# A nanobody against uroporphyrin-III C-methyltransferase

The surface this nanobody covers on uroporphyrin-III C-methyltransferase consists mainly of helix and adjoining loops, with hydrophobic side chains among acidic and polar ones. Every structure and binding outcome here is computed, not measured.

Target: MEHGIRIERVYSLAPGETGYRILVDRLWPRGISKAKLALDFWAKDLAPTPELRKWFSHRADRFEEFQTRYLAQLDAYDGANNFCTMCSDVLRNHDVLLLYAAKDEHNNQAVVLQAWLRQRLHR

Starting binder: QVQLVESGGGLVRTGGSLRLSCAASGSLSGNHLWKWYRQAPGLQREWIATIFSSGKTAYASSVEGRFTGSRENEETVYLYLNNLEPEDTAVYYCEVLLLRDWVTYWGQGTQVTVSS

Predicted structure:
């Protein structure tokens, strides 16, 4: 397995950063043009629901419960198998690069999605 | 409804090359990707390539280095088959997957026959 699943904050993304770019936010990040982000797939339906995001409110003390609830959302998503298959195709030749806007680089939805995707793909 | 038409198949000698195309007869609005498969007589359909809307590509190990996919425009992709061998003889199919709702469309296939 030469390629892996990486995470990067949209505001820290280096020019020319490689990988298949998947945005995991329901709202477009402020201050970034579509041309600059050069997104390959906007995974709005995989992002936390508005209700879950509002409840979480970026509170680190809620992250363990957020992780549990978000994993349940991902497991129940009708498109989960299709998304996993697409990522498996990508990984034949490219990294999967999960993008997020949140300031907290450790306690965010992209960290949870990365772990979930690695488990589904046995990586 | 979208209809896909593969073309460019035919008879070619070992070591030869072909260019297959897959064209959509309707609009493919929204983000999508293209896949190529093949099915040899008596065998299961085999995935061989994916062409993403950005132009990025991925290949099965059985064809990597010999086959190249490319995107011409929103409705057309190519598959270049190089250094063909008799075991590449198959019907080649394209599939389009719409990423908004994961709806898929299939073509009818084009025959590739590689003679010694």
């Amino acid at each position: 397995m030469e390629h892996g699943i990486r995470i990067e904050r949209v505001y820290s993304l280096a020019p020319g950063e490689t990988g298949y770019r998947i945005l995991v936010d329901r709202l477009w990040p402020r201050g970034i043009s579509k041309a600059k982000l050069a997104l390959d797939f906007w995974a709005k339906d995989l992002a936390p629901t508005p209700e879950l995001r509002k409840w979480f409110s970026h509170r680190a003390d809620r992250f363990e419960e957020f992780q549990t609830r978000y994993l349940a959302q991902l497991d129940a998503y009708d498109g989960a198998n299709n998304f996993c298959t697409m990522c498996s195709d990508v990984l034949r030749n490219h990294d999967v690069l999960l993008l997020y806007a949140a300031k907290d680089e450790h306690n965010n939805q992209a960290v949870v999605l990365q772990a979930w995707l690695r488990q589904r793909l046995h990586r | 409804q979208v209809q896909l038409v593969e073309s460019g198949g035919g008879l070619v000698r070992t070591g030869g090359s072909l260019r297959l195309s897959c064209a959509a007869s309707g609009s493919l609005s929204g983000n999508h990707l293209w896949k190529w498969y093949r099915q040899a007589p008596g065998l299961q359909r085999e995935w061989i390539a994916t062409i993403f809307s950005s132009g990025k590509t991925a290949y099965a190990s059985s064809v990597e280095g010999r086959f190249t996919g490319s995107r011409e425009n929103e409705e057309t992709v190519y598959l270049y088959l190089n250094n063909l061998e008799p075991e590449d003889t198959a019907v080649y199919y394209c599939e389009v997957l719409l990423l908004r709702d994961w709806v898929t469309y299939w073509g009818q296939g084009t025959q590739v026959t590689v003679s010694s």

Residues are numbered sequentially along each chain, not by an antibody scheme. Edits are always in the binder, and each design is built on and compared with the running best, initially the starting binder.

## CDR1 and CDR2 around the target's D40 and D89

Q: The binder's F52, in CDR2, rests against the target's Y20, D89 and V90. What does F52G do?

A: Predicted affinity falls sharply, and no reliable binding arrangement emerges. Glycine has no side chain, so it probably leaves this largely hydrophobic patch uncovered.

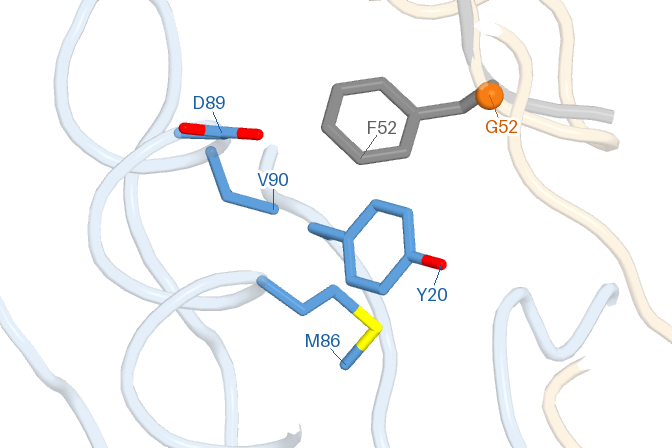
F52G is overlaid on the earlier pose near Y20, M86, D89 and V90, with the old side chain gray, the new orange and target residues blue. In every panel, a dashed line is a polar contact in that particular model; the discussion ignores those that don't recur across predictions.

Q: In CDR1, N31 hydrogen-bonds to the target's D40 backbone. How does N31L fare?

A: It is expected to be a weaker binder. Leucine touches the target's F41, which apparently does not repay the lost hydrogen bond.

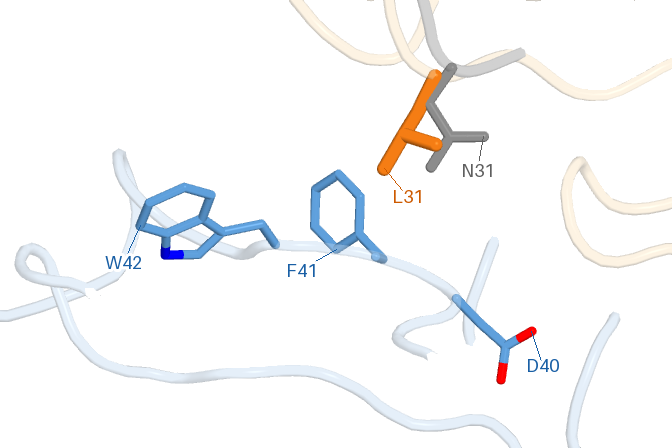
N31L is shown with target residues D40, F41 and W42.

Q: T50, in CDR2, touches and hydrogen-bonds to the target's D89. What follows from T50E?

A: Predicted affinity drops steeply, leaving the placement uncertain. Glutamate is longer and negative, so it may both crowd and repel D89.

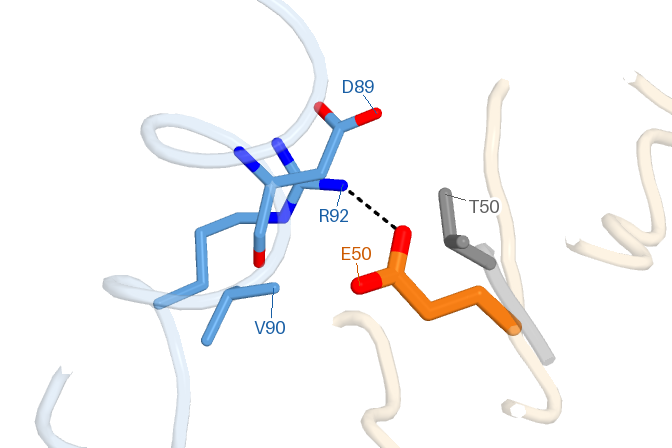
T50E appears beside the target's D89, V90 and R92.

Q: A58, also in CDR2, only grazes the target's D89, R92 and N93. What about A58T?

A: This is expected to be a much weaker binder, with no dependable pose. Such faint contacts explain little, though a branched side chain may not fit.

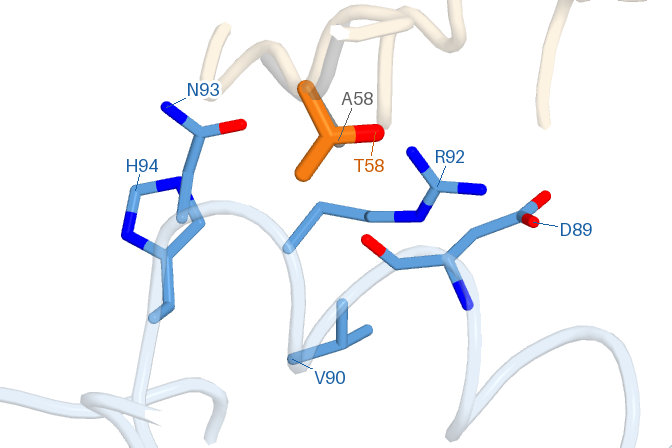
A58T is overlaid near the target's D89, V90, R92, N93 and H94.

Q: Return to T50 and its bond with the target's D89. What does T50H bring?

A: It brings a large fall in predicted affinity and no convincing complex. Histidine can donate a hydrogen bond, so its failure alongside glutamate suggests limited space.

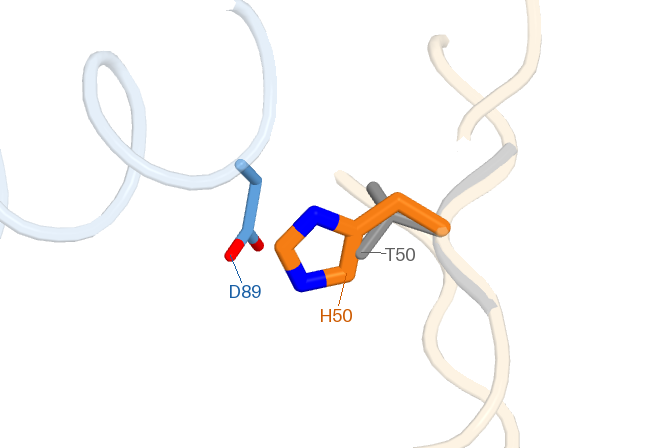
T50H is overlaid beside the target's D89.

## CDR3 and CDR1 along the target's helix

Q: W102, in CDR3, contacts the target's F41, G79, N82 and F83 and hydrogen-bonds to Y77. How does W102L compare?

A: Predicted affinity holds about steady, so tryptophan stays. Leucine touches the target's D78 instead, while the binder's N31, F52 and S54 gain packing and N31 loses its hydrogen bond. The large ring seems dispensable.

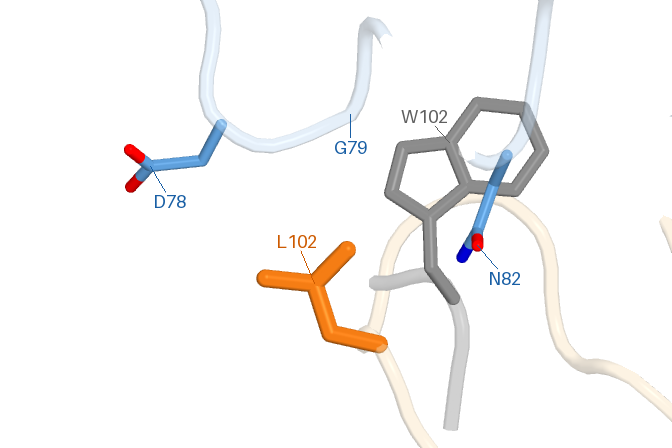
W102L is shown in the new pose with the target's D78, G79 and N82.

Q: K35, in CDR1, forms a salt bridge with the target's D89, and L99, in CDR3, touches F41 and M86. What does K35H+L99M do?

A: The pair is expected to bind far more weakly, and its position cannot be settled. Shorter, mostly neutral histidine would probably forfeit the salt bridge, but this design cannot separate the edits.

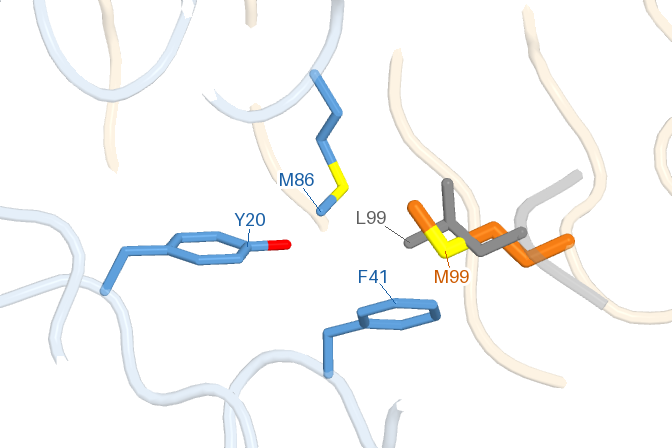
L99M is overlaid near the target's Y20, F41 and M86.

Q: L33, in CDR1, lies against the target's M86. What happens with L33Y?

A: Predicted affinity rises, making this the running best. Tyrosine keeps M86 and adds packing and a hydrogen bond with D89, although the binder's T50 and Y59 lose hydrogen bonds. The ring probably covers the helix more fully.

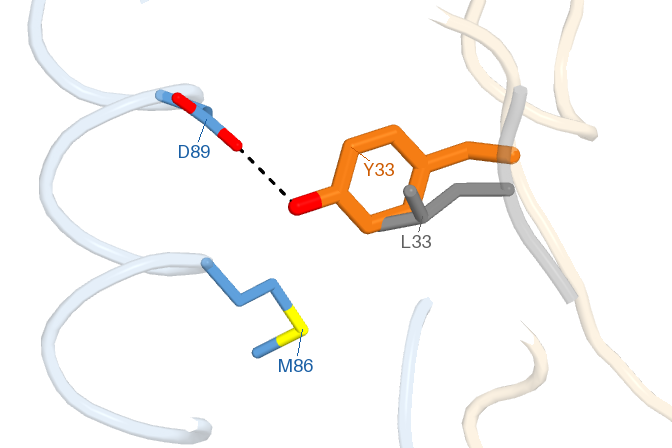
L33Y is shown with the target's M86 and D89.

Q: Y33 now touches the target's M86 and D89 and bonds to the latter. How does Y33K fare?

A: It is expected to be a far weaker binder and finds no credible pose. Despite the nearby acid, this position appears to need hydrophobic coverage more than positive charge.

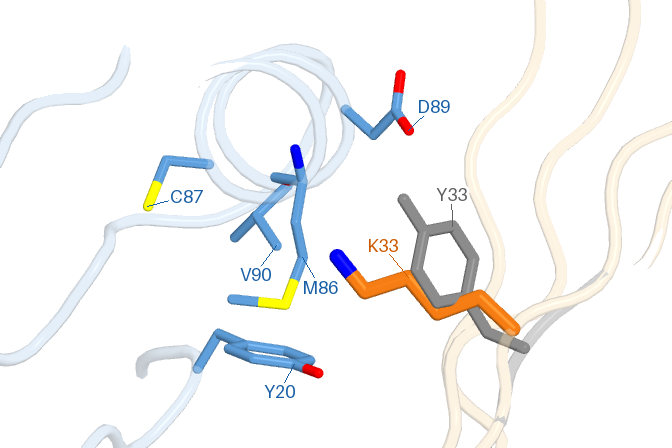
Y33K is overlaid among the target's Y20, M86, C87, D89 and V90.

Q: W102 currently contacts the target's F41, N82, F83 and M86 and bonds to Y77. What does W102S do?

A: Predicted affinity rises, and serine joins the running best. The pose shifts, and S102 hydrogen-bonds to the target's backbone at D78, G79, N81 and N82, while the binder's K56 and T57 lose contact with H94. A small polar residue may let CDR3 settle against backbone groups in a way leucine cannot.

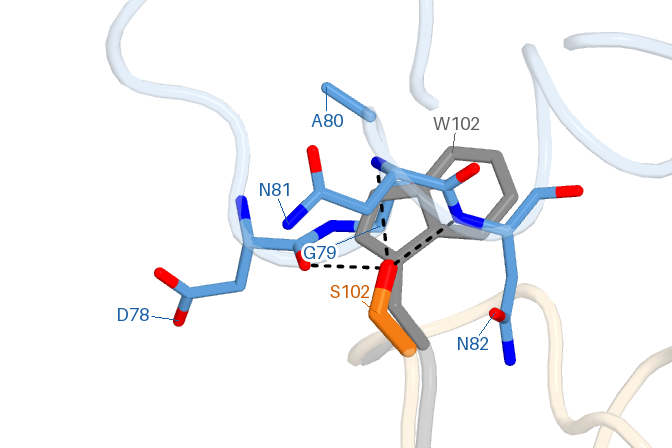
W102S is shown in the new pose with the target's D78, G79, A80, N81 and N82.

Q: L97, in CDR3, leans on the target's N82. What comes of L97W?

A: Predicted affinity falls a long way. Tryptophan touches T85 instead. Some backbone hydrogen bonds form elsewhere, but the binder's Y33 and F52 lose contacts with M86, suggesting that the bulk disturbs the central fit.

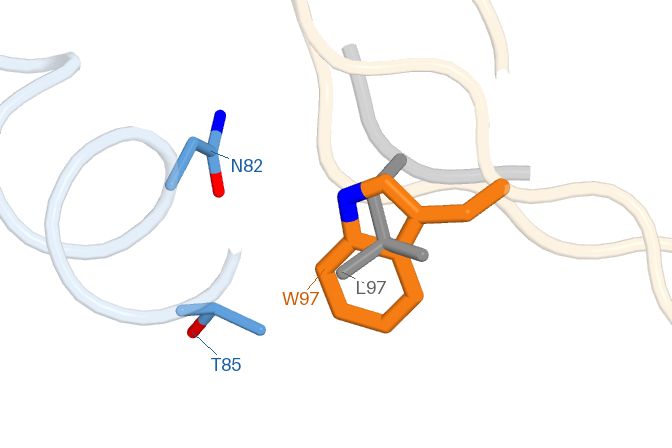
L97W appears with the target's N82 and T85.

Q: Y33 touches and hydrogen-bonds to the target's M86 and D89, while V103, in CDR3, bonds through its backbone to N82. What does Y33F+V103S do?

A: This is expected to be a stronger binder and becomes the running best. F33 lies on T85 and M86, S103 keeps the backbone bond, and the binder's T50 and T57 regain bonds to D89 and H94. Removing the hydroxyl may free D89 for T50, but neither edit can be credited alone.

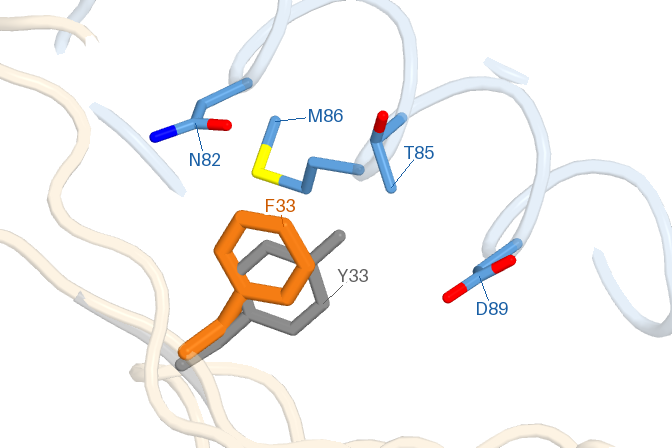
Y33F is shown with the target's N82, T85, M86 and D89.

## Backbone and side-chain contacts of CDR2 and CDR3

Q: The backbone of S103 bonds to the target's N82. How does S103R compare?

A: Predicted affinity is essentially unchanged, and serine stays. Arginine makes the same bond, which probably depends little on the side chain.

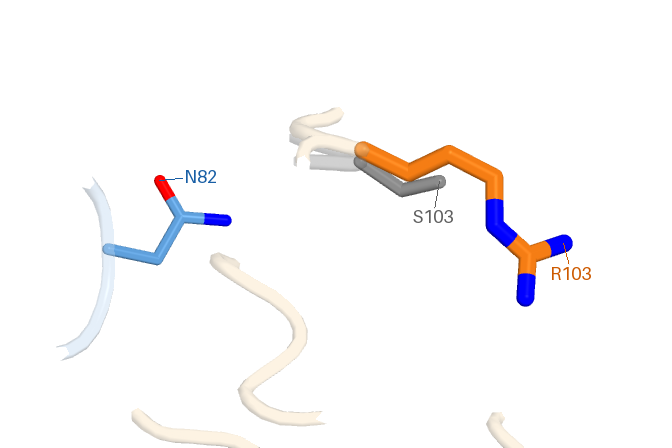
S103R is shown beside the target's N82.

Q: Y59, in CDR2, makes a backbone hydrogen bond to the target's N93. What about Y59T?

A: Expected binding is much the same, so the edit is not kept. The bond survives, suggesting that the ring contributes little.

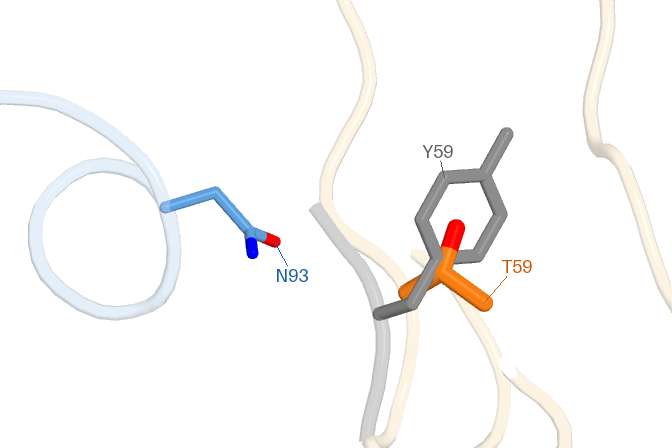
Y59T appears next to the target's N93.

Q: L99 now contacts the target's F41, N82, F83 and M86, with a backbone bond to Y77. What does L99M do alone?

A: Predicted affinity stays level, and leucine remains. Methionine, similarly hydrophobic, preserves all these contacts. That points to K35H as the cause of the earlier pair's decline, although the surrounding design has since changed.

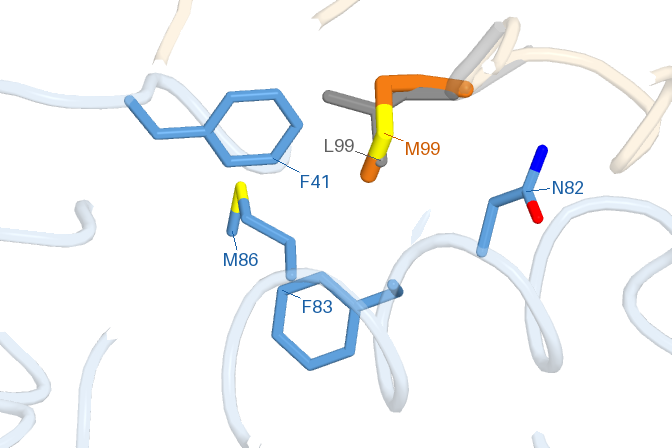
L99M is shown with the target's F41, N82, F83 and M86.

Q: F52 now covers the target's Y20, M86, D89 and V90. How does F52T fare?

A: It is expected to be a much weaker binder, without a trustworthy pose. Like glycine, threonine is probably too small to cover this patch.

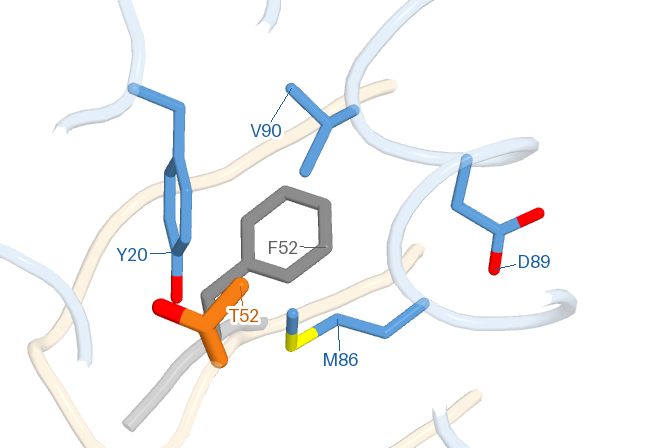
F52T is overlaid near the target's Y20, M86, D89 and V90.

Q: D101, in CDR3, touches the target's like-charged D78 and bonds through its backbone to N82. What follows from D101Y?

A: Predicted affinity hardly moves, so aspartate stays. The backbone bond persists, the like-charge pairing disappears, and the binder's R100 gains a salt bridge with the target's D45. L99 loses contact with N82, and these changes may cancel.

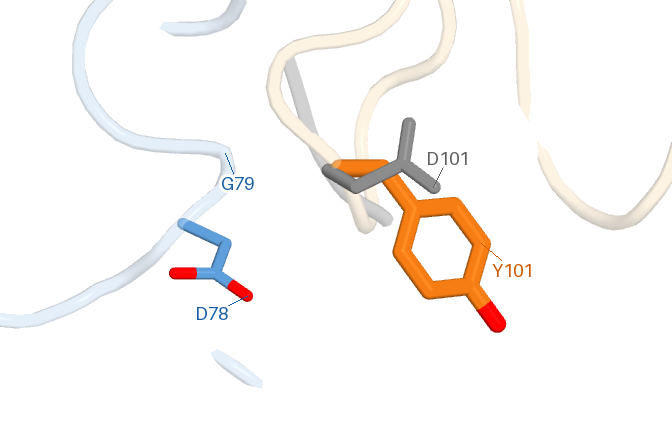
D101Y is shown with the target's D78 and G79.

Q: L97 still rests on the target's N82. What does L97M do?

A: It is expected to bind about equally well and is not adopted. Methionine keeps N82 and reaches T85, perhaps flexing to fit where rigid tryptophan cannot.

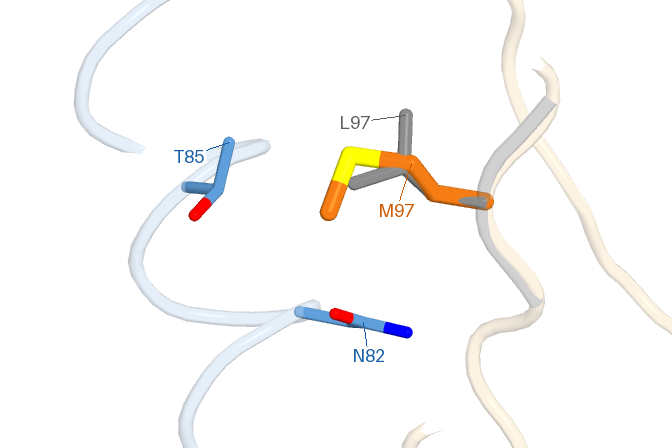
L97M appears with the target's N82 and T85.

Q: D101 still sits against the target's D78, its backbone bonded to N82. How does D101E compare?

A: Predicted affinity is again similar, and the running best stands. Glutamate keeps the backbone bond without the close approach to D78. As with tyrosine, this suggests that the repulsion costs little.

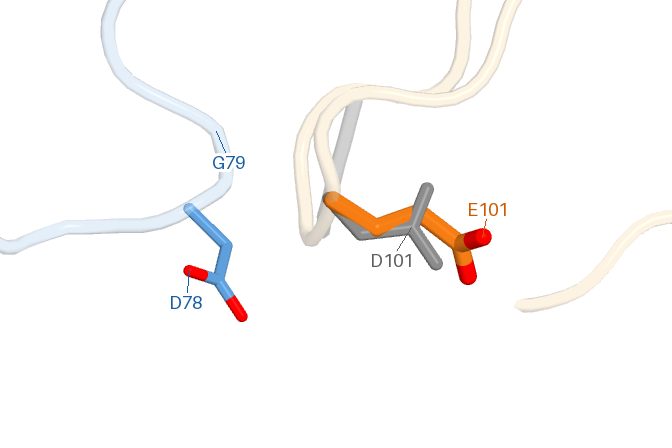
D101E is shown beside the target's D78 and G79.

## What the target wants

The best design overall carries L33F+W102S+V103S. It has a confidently modelled interface and is expected to be a far stronger binder than the start.

Final binder: QVQLVESGGGLVRTGGSLRLSCAASGSLSGNHFWKWYRQAPGLQREWIATIFSSGKTAYASSVEGRFTGSRENEETVYLYLNNLEPEDTAVYYCEVLLLRDSSTYWGQGTQVTVSS

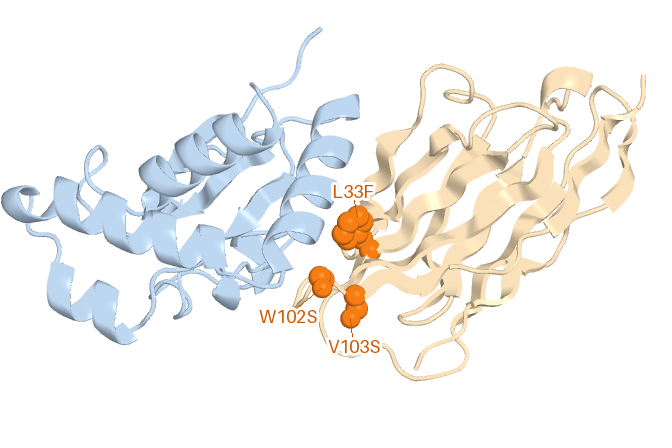
The final complex shows the target in pale blue, the binder in pale orange and the changed side chains as orange spheres.

The predictions favor hydrophobic coverage around the target's M86: an aromatic ring at binder position 33, phenylalanine at 52 reaching Y20 and V90, and leucine or methionine at 99 against F41 and F83. Beside the target's D89, they favor the small hydroxyl-bearing T50 and, less certainly, the salt bridge from K35.

Near the target's D78 and N82, the predictions favor serine at binder position 102 and a CDR3 backbone placed for hydrogen bonding. Positions 59, 101 and 103 bond through their backbones and tolerate the replacements tried.

The edits to avoid, by these predictions, are shrinking F52, enlarging T50 or A58, and placing leucine at 31, lysine at 33 or tryptophan at 97.